# Side-chain swaps in a minibinder against a halobacterial Rad51-like protein

The target was a protein from Halobacteria containing a Rad51-like C-terminal domain, and the sequence may cover only one domain of it. The binder was a 92-residue minibinder.

Target sequence: MDRTRLPELPTLDPGVQLLATDGQRAGEPLRALVLDHALGGGQVRWVDSRGYARTDRLARLAPDPRALDRIRIARGFTAHQHVALVRRLPDVVTDDTALVVLPAMDAPYRADDVSRGRDFLLRSLATVARVARDHAVPVLVTRTGPDGLGDPLAAAADHTVECRQTAQGPRFVTDDFETLVYPQGDGTAQTTLAFCRRVLAARAPAAGDDPARHEGSSPTEVTVDGAY

Starting binder: GIKVYFGFDYGGSKEIHKLLVKILKLLIKLVGKDEDLEKLLKELKKGKVTFEMAFSKIIDNEDFYRYVNEDKEIKRLFKELAEHIYVPNIND

Here is the predicted structure of the unmutated complex.
């Protein structure tokens, strides 16, 4: 039987977009949204926190390895590194940028040896909000939890994308969108991974569909400046 | 493929190696037997993998994310290792 339409992922409007899940794990929903934007042909700029960017998982989920060429991830591991990367975002975001991603944006500022972590987070949030306005680009963020750092992050968001696990599968909910149709029907739970893989595969160009088959070693290029 | 921007300051290469080995040994102990992690440790000790590649494989491990938040010693070692990381301009 042909499939005339698969359940879709939400469209992200420009602005700060908080991805909220029914837990503190936003891995597969986040990766699906990122890959959907990369499949659309735009560039993705990712400022990472504590290795939250699981590049092996992105590669395995991608239906077309050419989409991975559009994803650039800068890894920040300390609060100061994360601040520095955020401060450079206005200079690196261009008209070709379709999505900016900062997962677990509150996490670098929670470290015990970080004084004024809340102040640094608020300044970073102001910067990414400015980037979102000035470039009319979605900035997708997640948080590790609702608390003294996570709450300001949520308050700064212009919109929330919710992803909840239901008996029928994952459900994405925004102001204008809700996942209503699941390809695999009654009485069978659909994992978020299975759903996302199926939706992304339906959106991939047919010509590039086969070579990777979403397995094998990560097709990651590590760019090292000053490390040689 | 995905372009990932970071690197190590080679002025501390001996300390970086020591920290990576310690982190990996402790991760293996906490995870239990894991053929991929044990292979990585062997390659790291023999100098058959760059520090950046070894670190990337460690942080991509599913259990590392949990243990860097839950284990006091991994957290301490990771913080010390992070001081040797040079994060280049993401413009390129």
């Amino acid at each position: 039987m042909d499939r005339t339409r698969l359940p879709e992922l939400p469209t992200l409007d420009p602005g700060v977009q908080l991805l909220a899940t029914d837990g503190q794990r936003a891995g597969e929903p986040l990766r699906a949204l990122v890959l959907d934007h990369a499949l659309g042909g735009g560039q993705v700029r990712w400022v990472d926190s504590r290795g939250y960017a699981r590049t092996d998982r992105l590669a395995r989920l991608a239906p077309d390895p050419r989409a991975l060429d559009r994803i650039r991830i800068a890894r920040g591991f300390t609060a100061h590194q994360h601040v520095a990367l955020v401060r450079r975002l206005p200079d690196v975001v261009t008209d070709d940028t379709a999505l900016v991603v900062l997962p677990a944006m509150d996490a670098p500022y929670r470290a015990d040896d970080v004084s004024r972590g809340r102040d640094f987070l608020l300044r970073s949030l102001a910067t990414v909000a400015r980037v979102a306005r000035d470039h009319a680009v979605p900035v997708l963020v997640t948080r590790t939890g609702p608390d003294g750092l996570g709450d300001p992050l949520a308050a700064a968001a212009d919109h929330t994308v919710e992803c909840r696990q239901t008996a029928q599968g994952p459900r994405f909910v925004t102001d204008d969108f809700e996942t209503l149709v699941y390809p695999q029907g009654d009485g069978t739970a659909q994992t978020t991974l299975a759903f996302c893989r199926r939706v992304l595969a339906a959106r991939a160009p047919a010509a590039g569909d086969d070579p990777a088959r979403h397995e094998g070693s990560s097709p990651t290029e590590v760019t090292v400046d000053g490390a040689y | 493929g995905i372009k990932v921007y970071f690197g190590f300051d080679y002025g501390g290469s001996k300390e970086i190696h020591k920290l990576l080995v310690k982190i990996l040994k402790l991760l293996i102990k906490l995870v239990g037997k894991d053929e991929d992690l044990e292979k990585l440790l062997k390659e790291l000790k023999k100098g058959k993998v760059t520090f950046e590649m070894a670190f990337s494989k460690i942080i991509d491990n599913e259990d590392f994310y949990r243990y860097v938040n839950e284990d006091k010693e991994i957290k301490r070692l990771f913080k010390e290792l992070a001081e040797h990381i040079y994060v280049p301009n993401i413009n390129d």

At the site, the binder's first strand paired with target strands on both sides, I71 to R75 and E221 to T223. Binder helices 3 and 5 gathered hydrophobic side chains around target F77, while the target's R50, R54, R57 and R75 offered positive charge.

All structures and effects on binding described here were computed, not measured, and may be mistaken. Each variant carried one swap and was compared with the template, the best design up to that point.

## F8V

Binder F8, in the loop after the first strand, had no steady contact with the target. With valine there, the variant came out behind in the prediction and could not be placed reliably on the target. Contacts did not explain the loss, though the ring may have supported the binder's own fold.

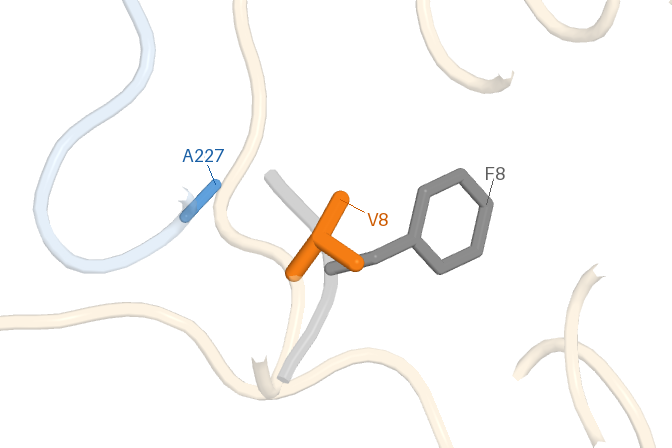
F8V near target A227, with the variant laid onto the template's pose, the old side chain in gray, the new one in orange and the target in blue. Each close-up shows one of several predicted models, with close polar atoms joined by dashes; the text goes by what most predictions agree on, which may be fewer bonds.

## D60E

In helix 3, binder D60 formed a salt bridge with target R75 and hydrogen bonds with T55 and, through its backbone, R54. It also sat near the like charge of target D56. Glutamate came out ahead in the prediction and entered the template. It kept these interactions, packed against target R54 and T55, and added a hydrogen bond to the T55 backbone. The extra methylene probably let the same charge reach more partners.

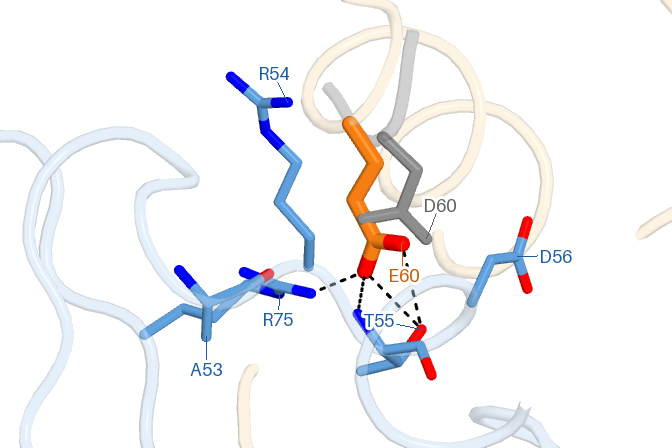
D60E with target A53, R54, T55, D56 and R75.

## F78Y

Binder F78, in helix 5, rested against target F77. Adding a hydroxyl left the prediction about level, and phenylalanine stayed. The tyrosine only grazed target R50 and F77, and a few contacts elsewhere disappeared, including a backbone hydrogen bond between binder V4 and target E221, at no evident cost.

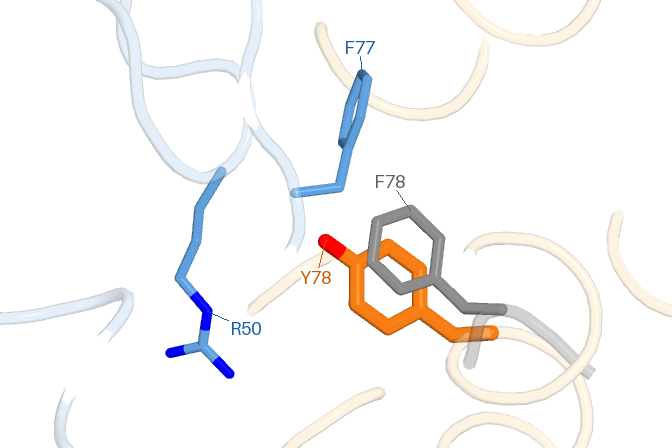
F78Y beside target R50 and F77.

## I59V

Binder I59, in helix 3, lay against target G51, R75 and F77. The shorter valine finished roughly even with the template, which kept isoleucine. Valine still reached target G51 and F77 but not R75, while binder K75 gained a salt bridge to target D112. Small gains and losses may have cancelled.

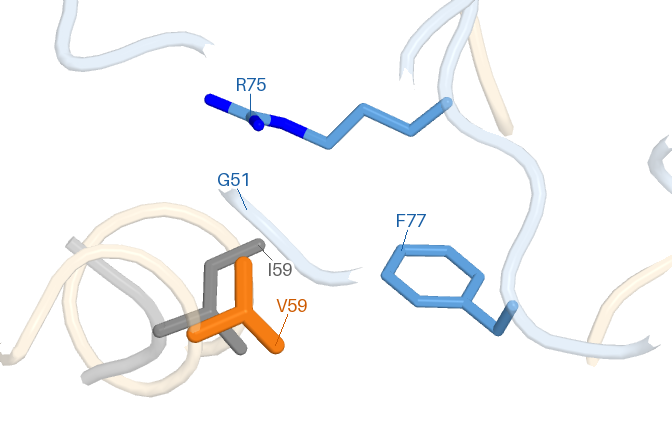
I59V with target G51, R75 and F77.

## N69D

In the template, binder N69 of helix 4 only brushed target R50. The swap to aspartate put the variant ahead in the prediction, and it was carried forward. The new carboxylate formed a salt bridge with R50. Since the two side chains are nearly the same size, charge pairing was the likely source of the gain.

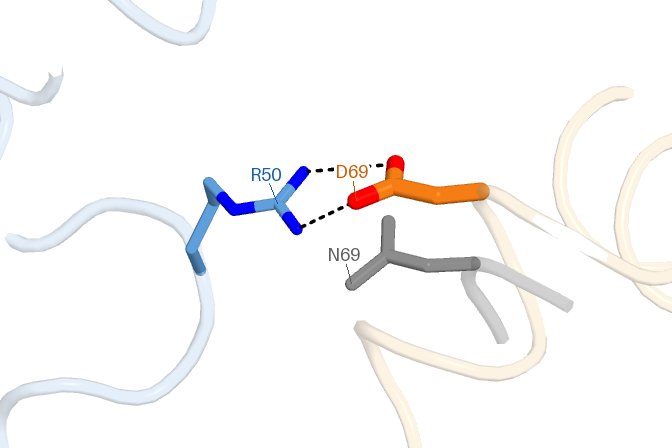
N69D beside target R50.

## V87I

Binder V87, in the C-terminal loop, touched target Q81 and L85. The prediction scarcely distinguished isoleucine from valine, so the template stood. The larger residue kept Q81 but lost L85, suggesting that its added carbon found no useful space to fill.

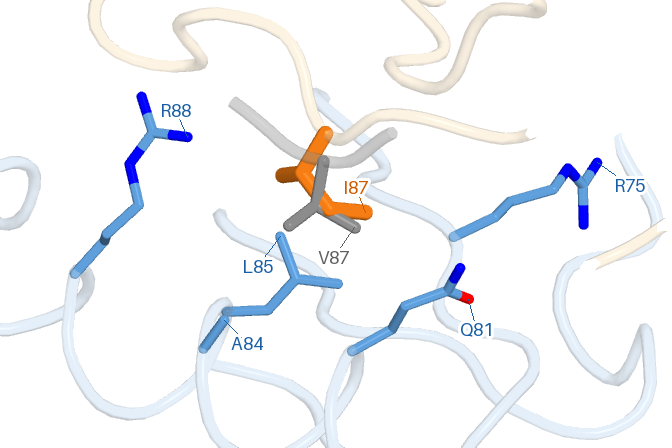
V87I with target R75, Q81, A84, L85 and R88.

## I59V again

In the D60E/N69D template, binder I59 contacted target R75 and F77. This time valine came out ahead in the prediction and was kept. It held both contacts, and its neighbors gained others: binder M53 met target V222, binder S56 hydrogen-bonded to target R75, and binder E60 packed against that same arginine. A smaller side chain may have let helix 3 settle more closely. The contacts did not show why this happened only with N69D present.

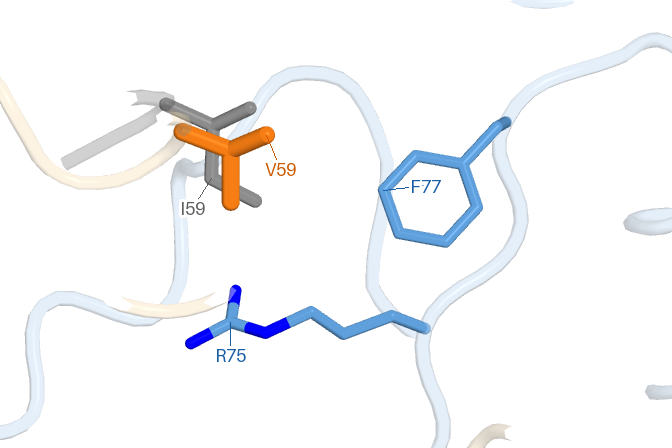
I59V with target R75 and F77.

## F78Y again

Binder F78 still leaned on target F77 in the updated template. Tyrosine once more made no appreciable difference to the prediction and was set aside. Here it preserved the packing and added a hydrogen bond to the F77 backbone. That bond may only have repaid the cost of taking the hydroxyl out of water.

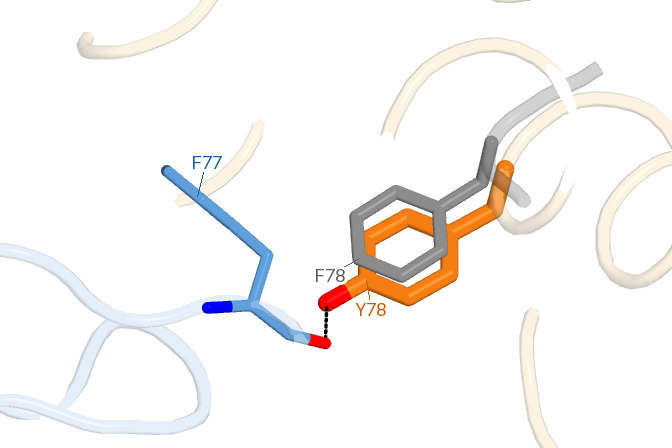
F78Y beside target F77.

## F55M

From helix 3, binder F55 also pressed against target F77. The methionine variant came out level and was not adopted. Its flexible chain still reached F77, although binder E52 and M53 lost their respective contacts with target V224 and V222. Hydrophobic contact seemed to suffice here without an aromatic ring.

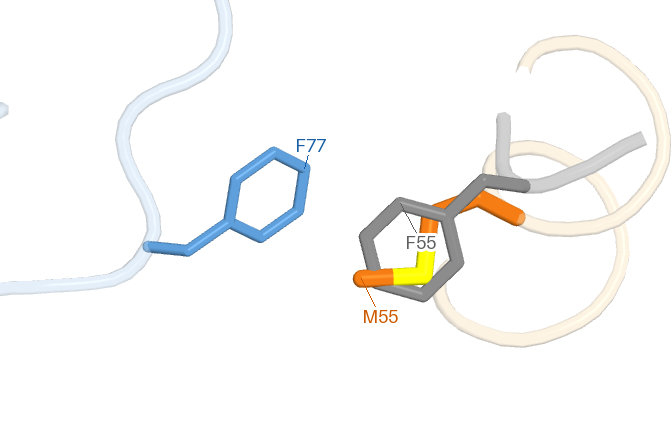
F55M beside target F77.

## N91D

Binder N91, next to the C terminus, had no lasting partner on the target. Aspartate moved the prediction neither ahead nor behind, leaving the template unchanged. It made only glancing contact with the target's own D91, and binder P88 picked up target G226. The position was probably too peripheral for its charge to matter.

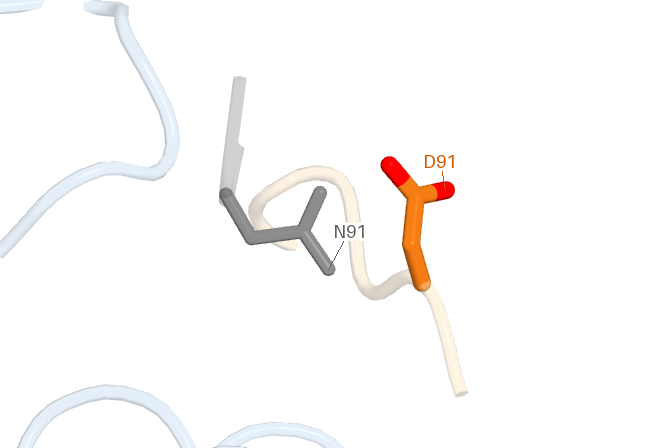
N91D, with the old binder laid onto the new pose and no target residue near enough to draw.

## E62Q

Binder E62, in the loop after helix 3, formed salt bridges with target R54 and R57. Neutral glutamine roughly tied with it in the prediction, and glutamate remained. Both bridges vanished, leaving a faint touch on R54, while binder V4 gained a backbone hydrogen bond with target D225. Either that bond compensated, or the bridges were worth little, as is common for charges exposed to water.

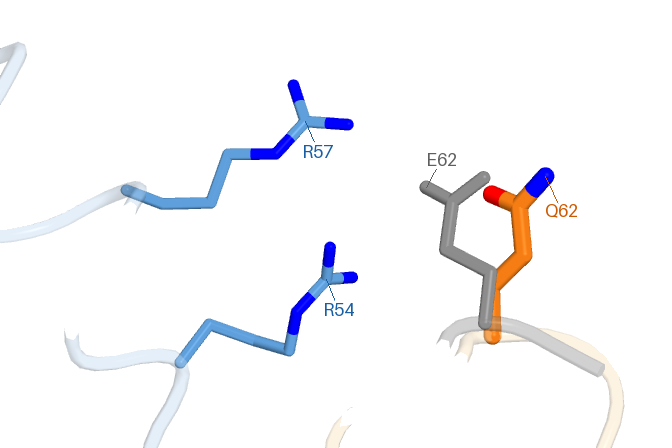
E62Q with target R54 and R57.

## S56V

The hydroxyl of binder S56, in helix 3, hydrogen-bonded to target R75. Valine fell far behind in the prediction and was dropped. It could not make the bond and hardly reached R75. Packing was also lost between binder V4, V59 and E60 and target V222, R75 and T55, respectively. A branched, nonpolar group probably deprived the arginine of a partner and unsettled the surrounding residues.

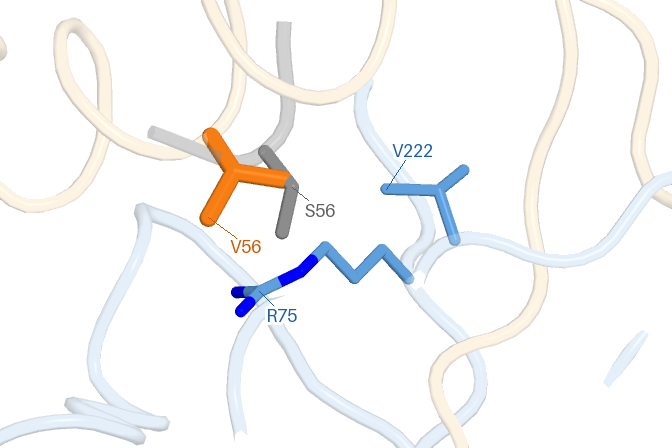
S56V with target R75 and V222.

## I2L

Binder I2, on the first strand, nestled among target T55, L58, L68, I71 and I73, with its backbone bonded to P219. Its isomer leucine came out behind in the prediction. The binder shifted, and position 2 lost both the I73 contact and the P219 bond. The pocket apparently read shape as well as hydrophobicity, and isoleucine's branch at the beta carbon also tends to suit a strand.

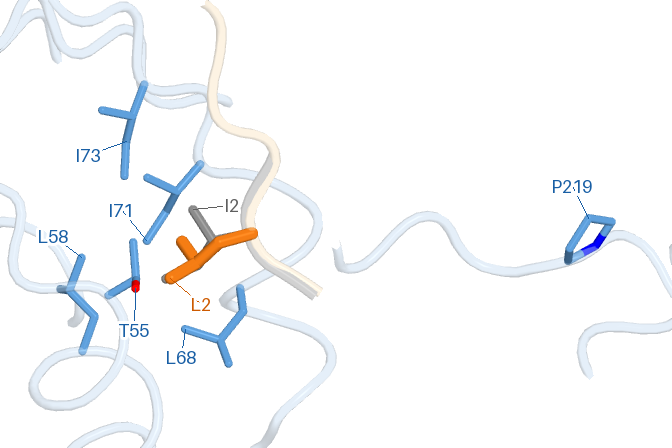
I2L among target T55, L58, L68, I71, I73 and P219.

## S56N

Binder S56, with its hydrogen bond to target R75, was next swapped for asparagine. The prediction placed this variant ahead, and it became the template. The amide kept a bond to R75 and also reached target V222. Farther away, binder I90 gained contact with target A84, and binder K79 lost a salt bridge to target D112. Taken with the valine result, this suggested that added bulk helped provided the arginine kept its polar partner.

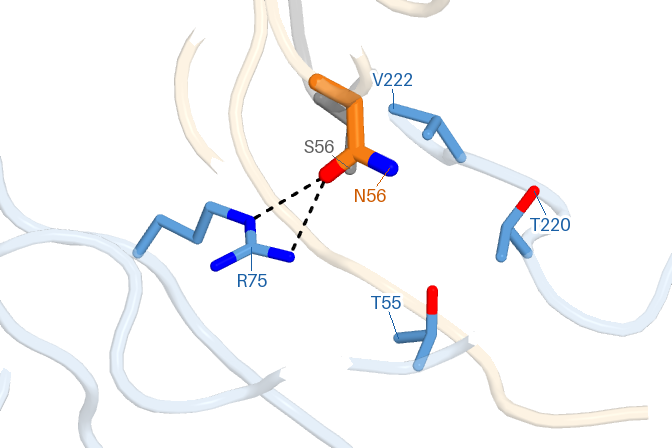
S56N with target T55, R75, T220 and V222.

## Y86K

Binder Y86, in the C-terminal loop, just skimmed target D225. With lysine the prediction was essentially unchanged, and tyrosine stayed. The lysine lay along target Y228 and formed no salt bridge with D225. Binder I85 gained contacts with target Q81 as binder I90 left target A84, so the loop seemed to trade one comparable arrangement for another.

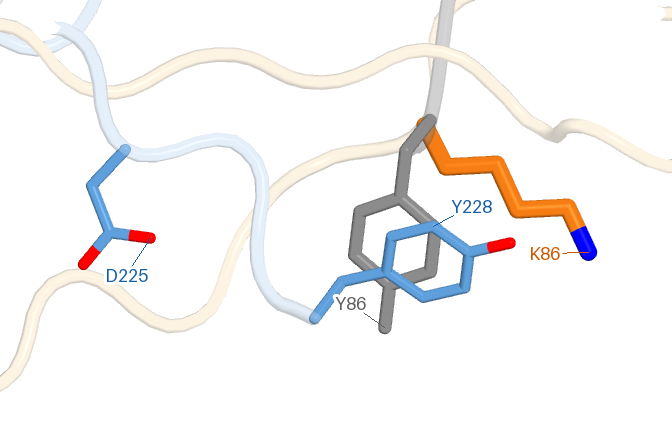
Y86K with target D225 and Y228.

## V4T

Binder V4 packed against target R75 and V222, and its backbone paired with E221 and T223. Threonine, similar in shape but polar, left the variant behind in the prediction. The binder moved, position 4 touched only target I73, and binder I2 lost its backbone bond with target E221. A hydroxyl in place of a methyl probably fitted this enclosed spot poorly and disturbed the strand pairing.

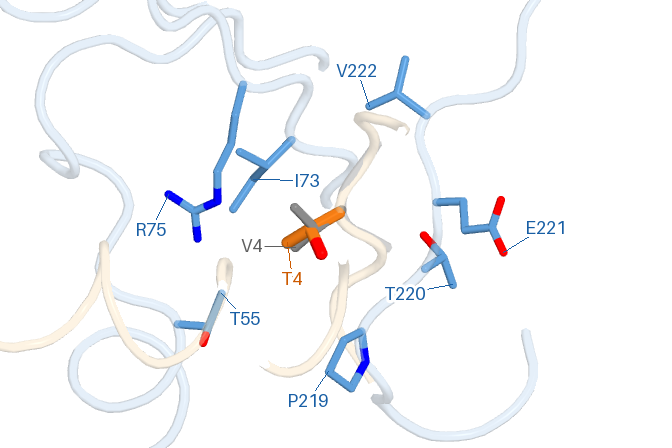
V4T with target T55, I73, R75 and P219 to V222.

## I90S

Near the binder's C terminus, I90 lay on target A84 and R87. Serine came out about even and was not retained. It had no steady target contact, while contacts rearranged around target V222 to D225. The hydrophobic patch on this tail appeared to be dispensable.

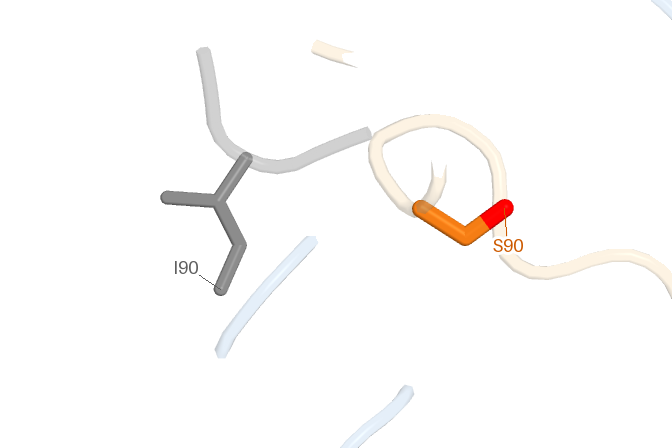
I90S, with the old binder laid onto the new pose and no target residue near enough to draw.

## The final template

The best design carried S56N/I59V/D60E/N69D. It came out far ahead of the starting binder in the prediction, and its interface was modelled with confidence.

Final binder: GIKVYFGFDYGGSKEIHKLLVKILKLLIKLVGKDEDLEKLLKELKKGKVTFEMAFNKIVENEDFYRYVDEDKEIKRLFKELAEHIYVPNIND

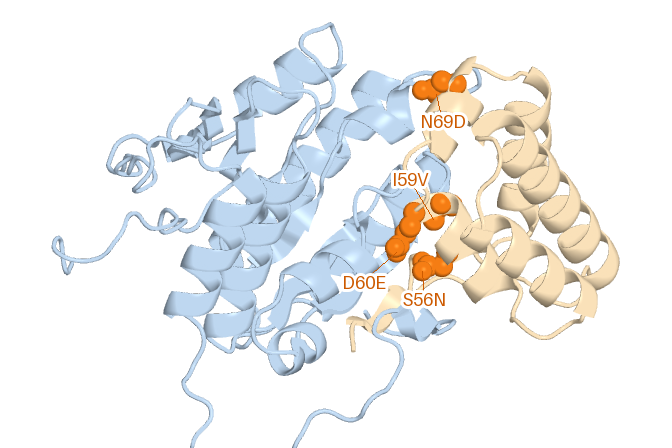
The whole final complex, with the target in pale blue, the binder in pale orange and the side chains that differ from the start as orange spheres.

## What this target wanted from a binder

The predictions favored a binder strand paired on both sides and anchored by beta-branched hydrophobic residues: isoleucine at position 2, in the pocket lined by target L58, L68, I71 and I73, and valine at position 4, against target R75 and V222.

In helix 3, they favored side chains fitted around target R75. These were a hydrogen-bonding residue at 56, with asparagine the best tried, a compact valine at 59, whose benefit depended on the template, and glutamate at 60. Aspartate at binder position 69 complemented target R50. Binder positions 55 and 78 covered target F77 and tolerated methionine and tyrosine, respectively, while the swaps at 62, 86, 87, 90 and 91 changed little.

The predictions argued most strongly against valine at binder position 56, and also against leucine at 2, threonine at 4 and valine at 8, even though the phenylalanine at 8 had no steady contact with the target.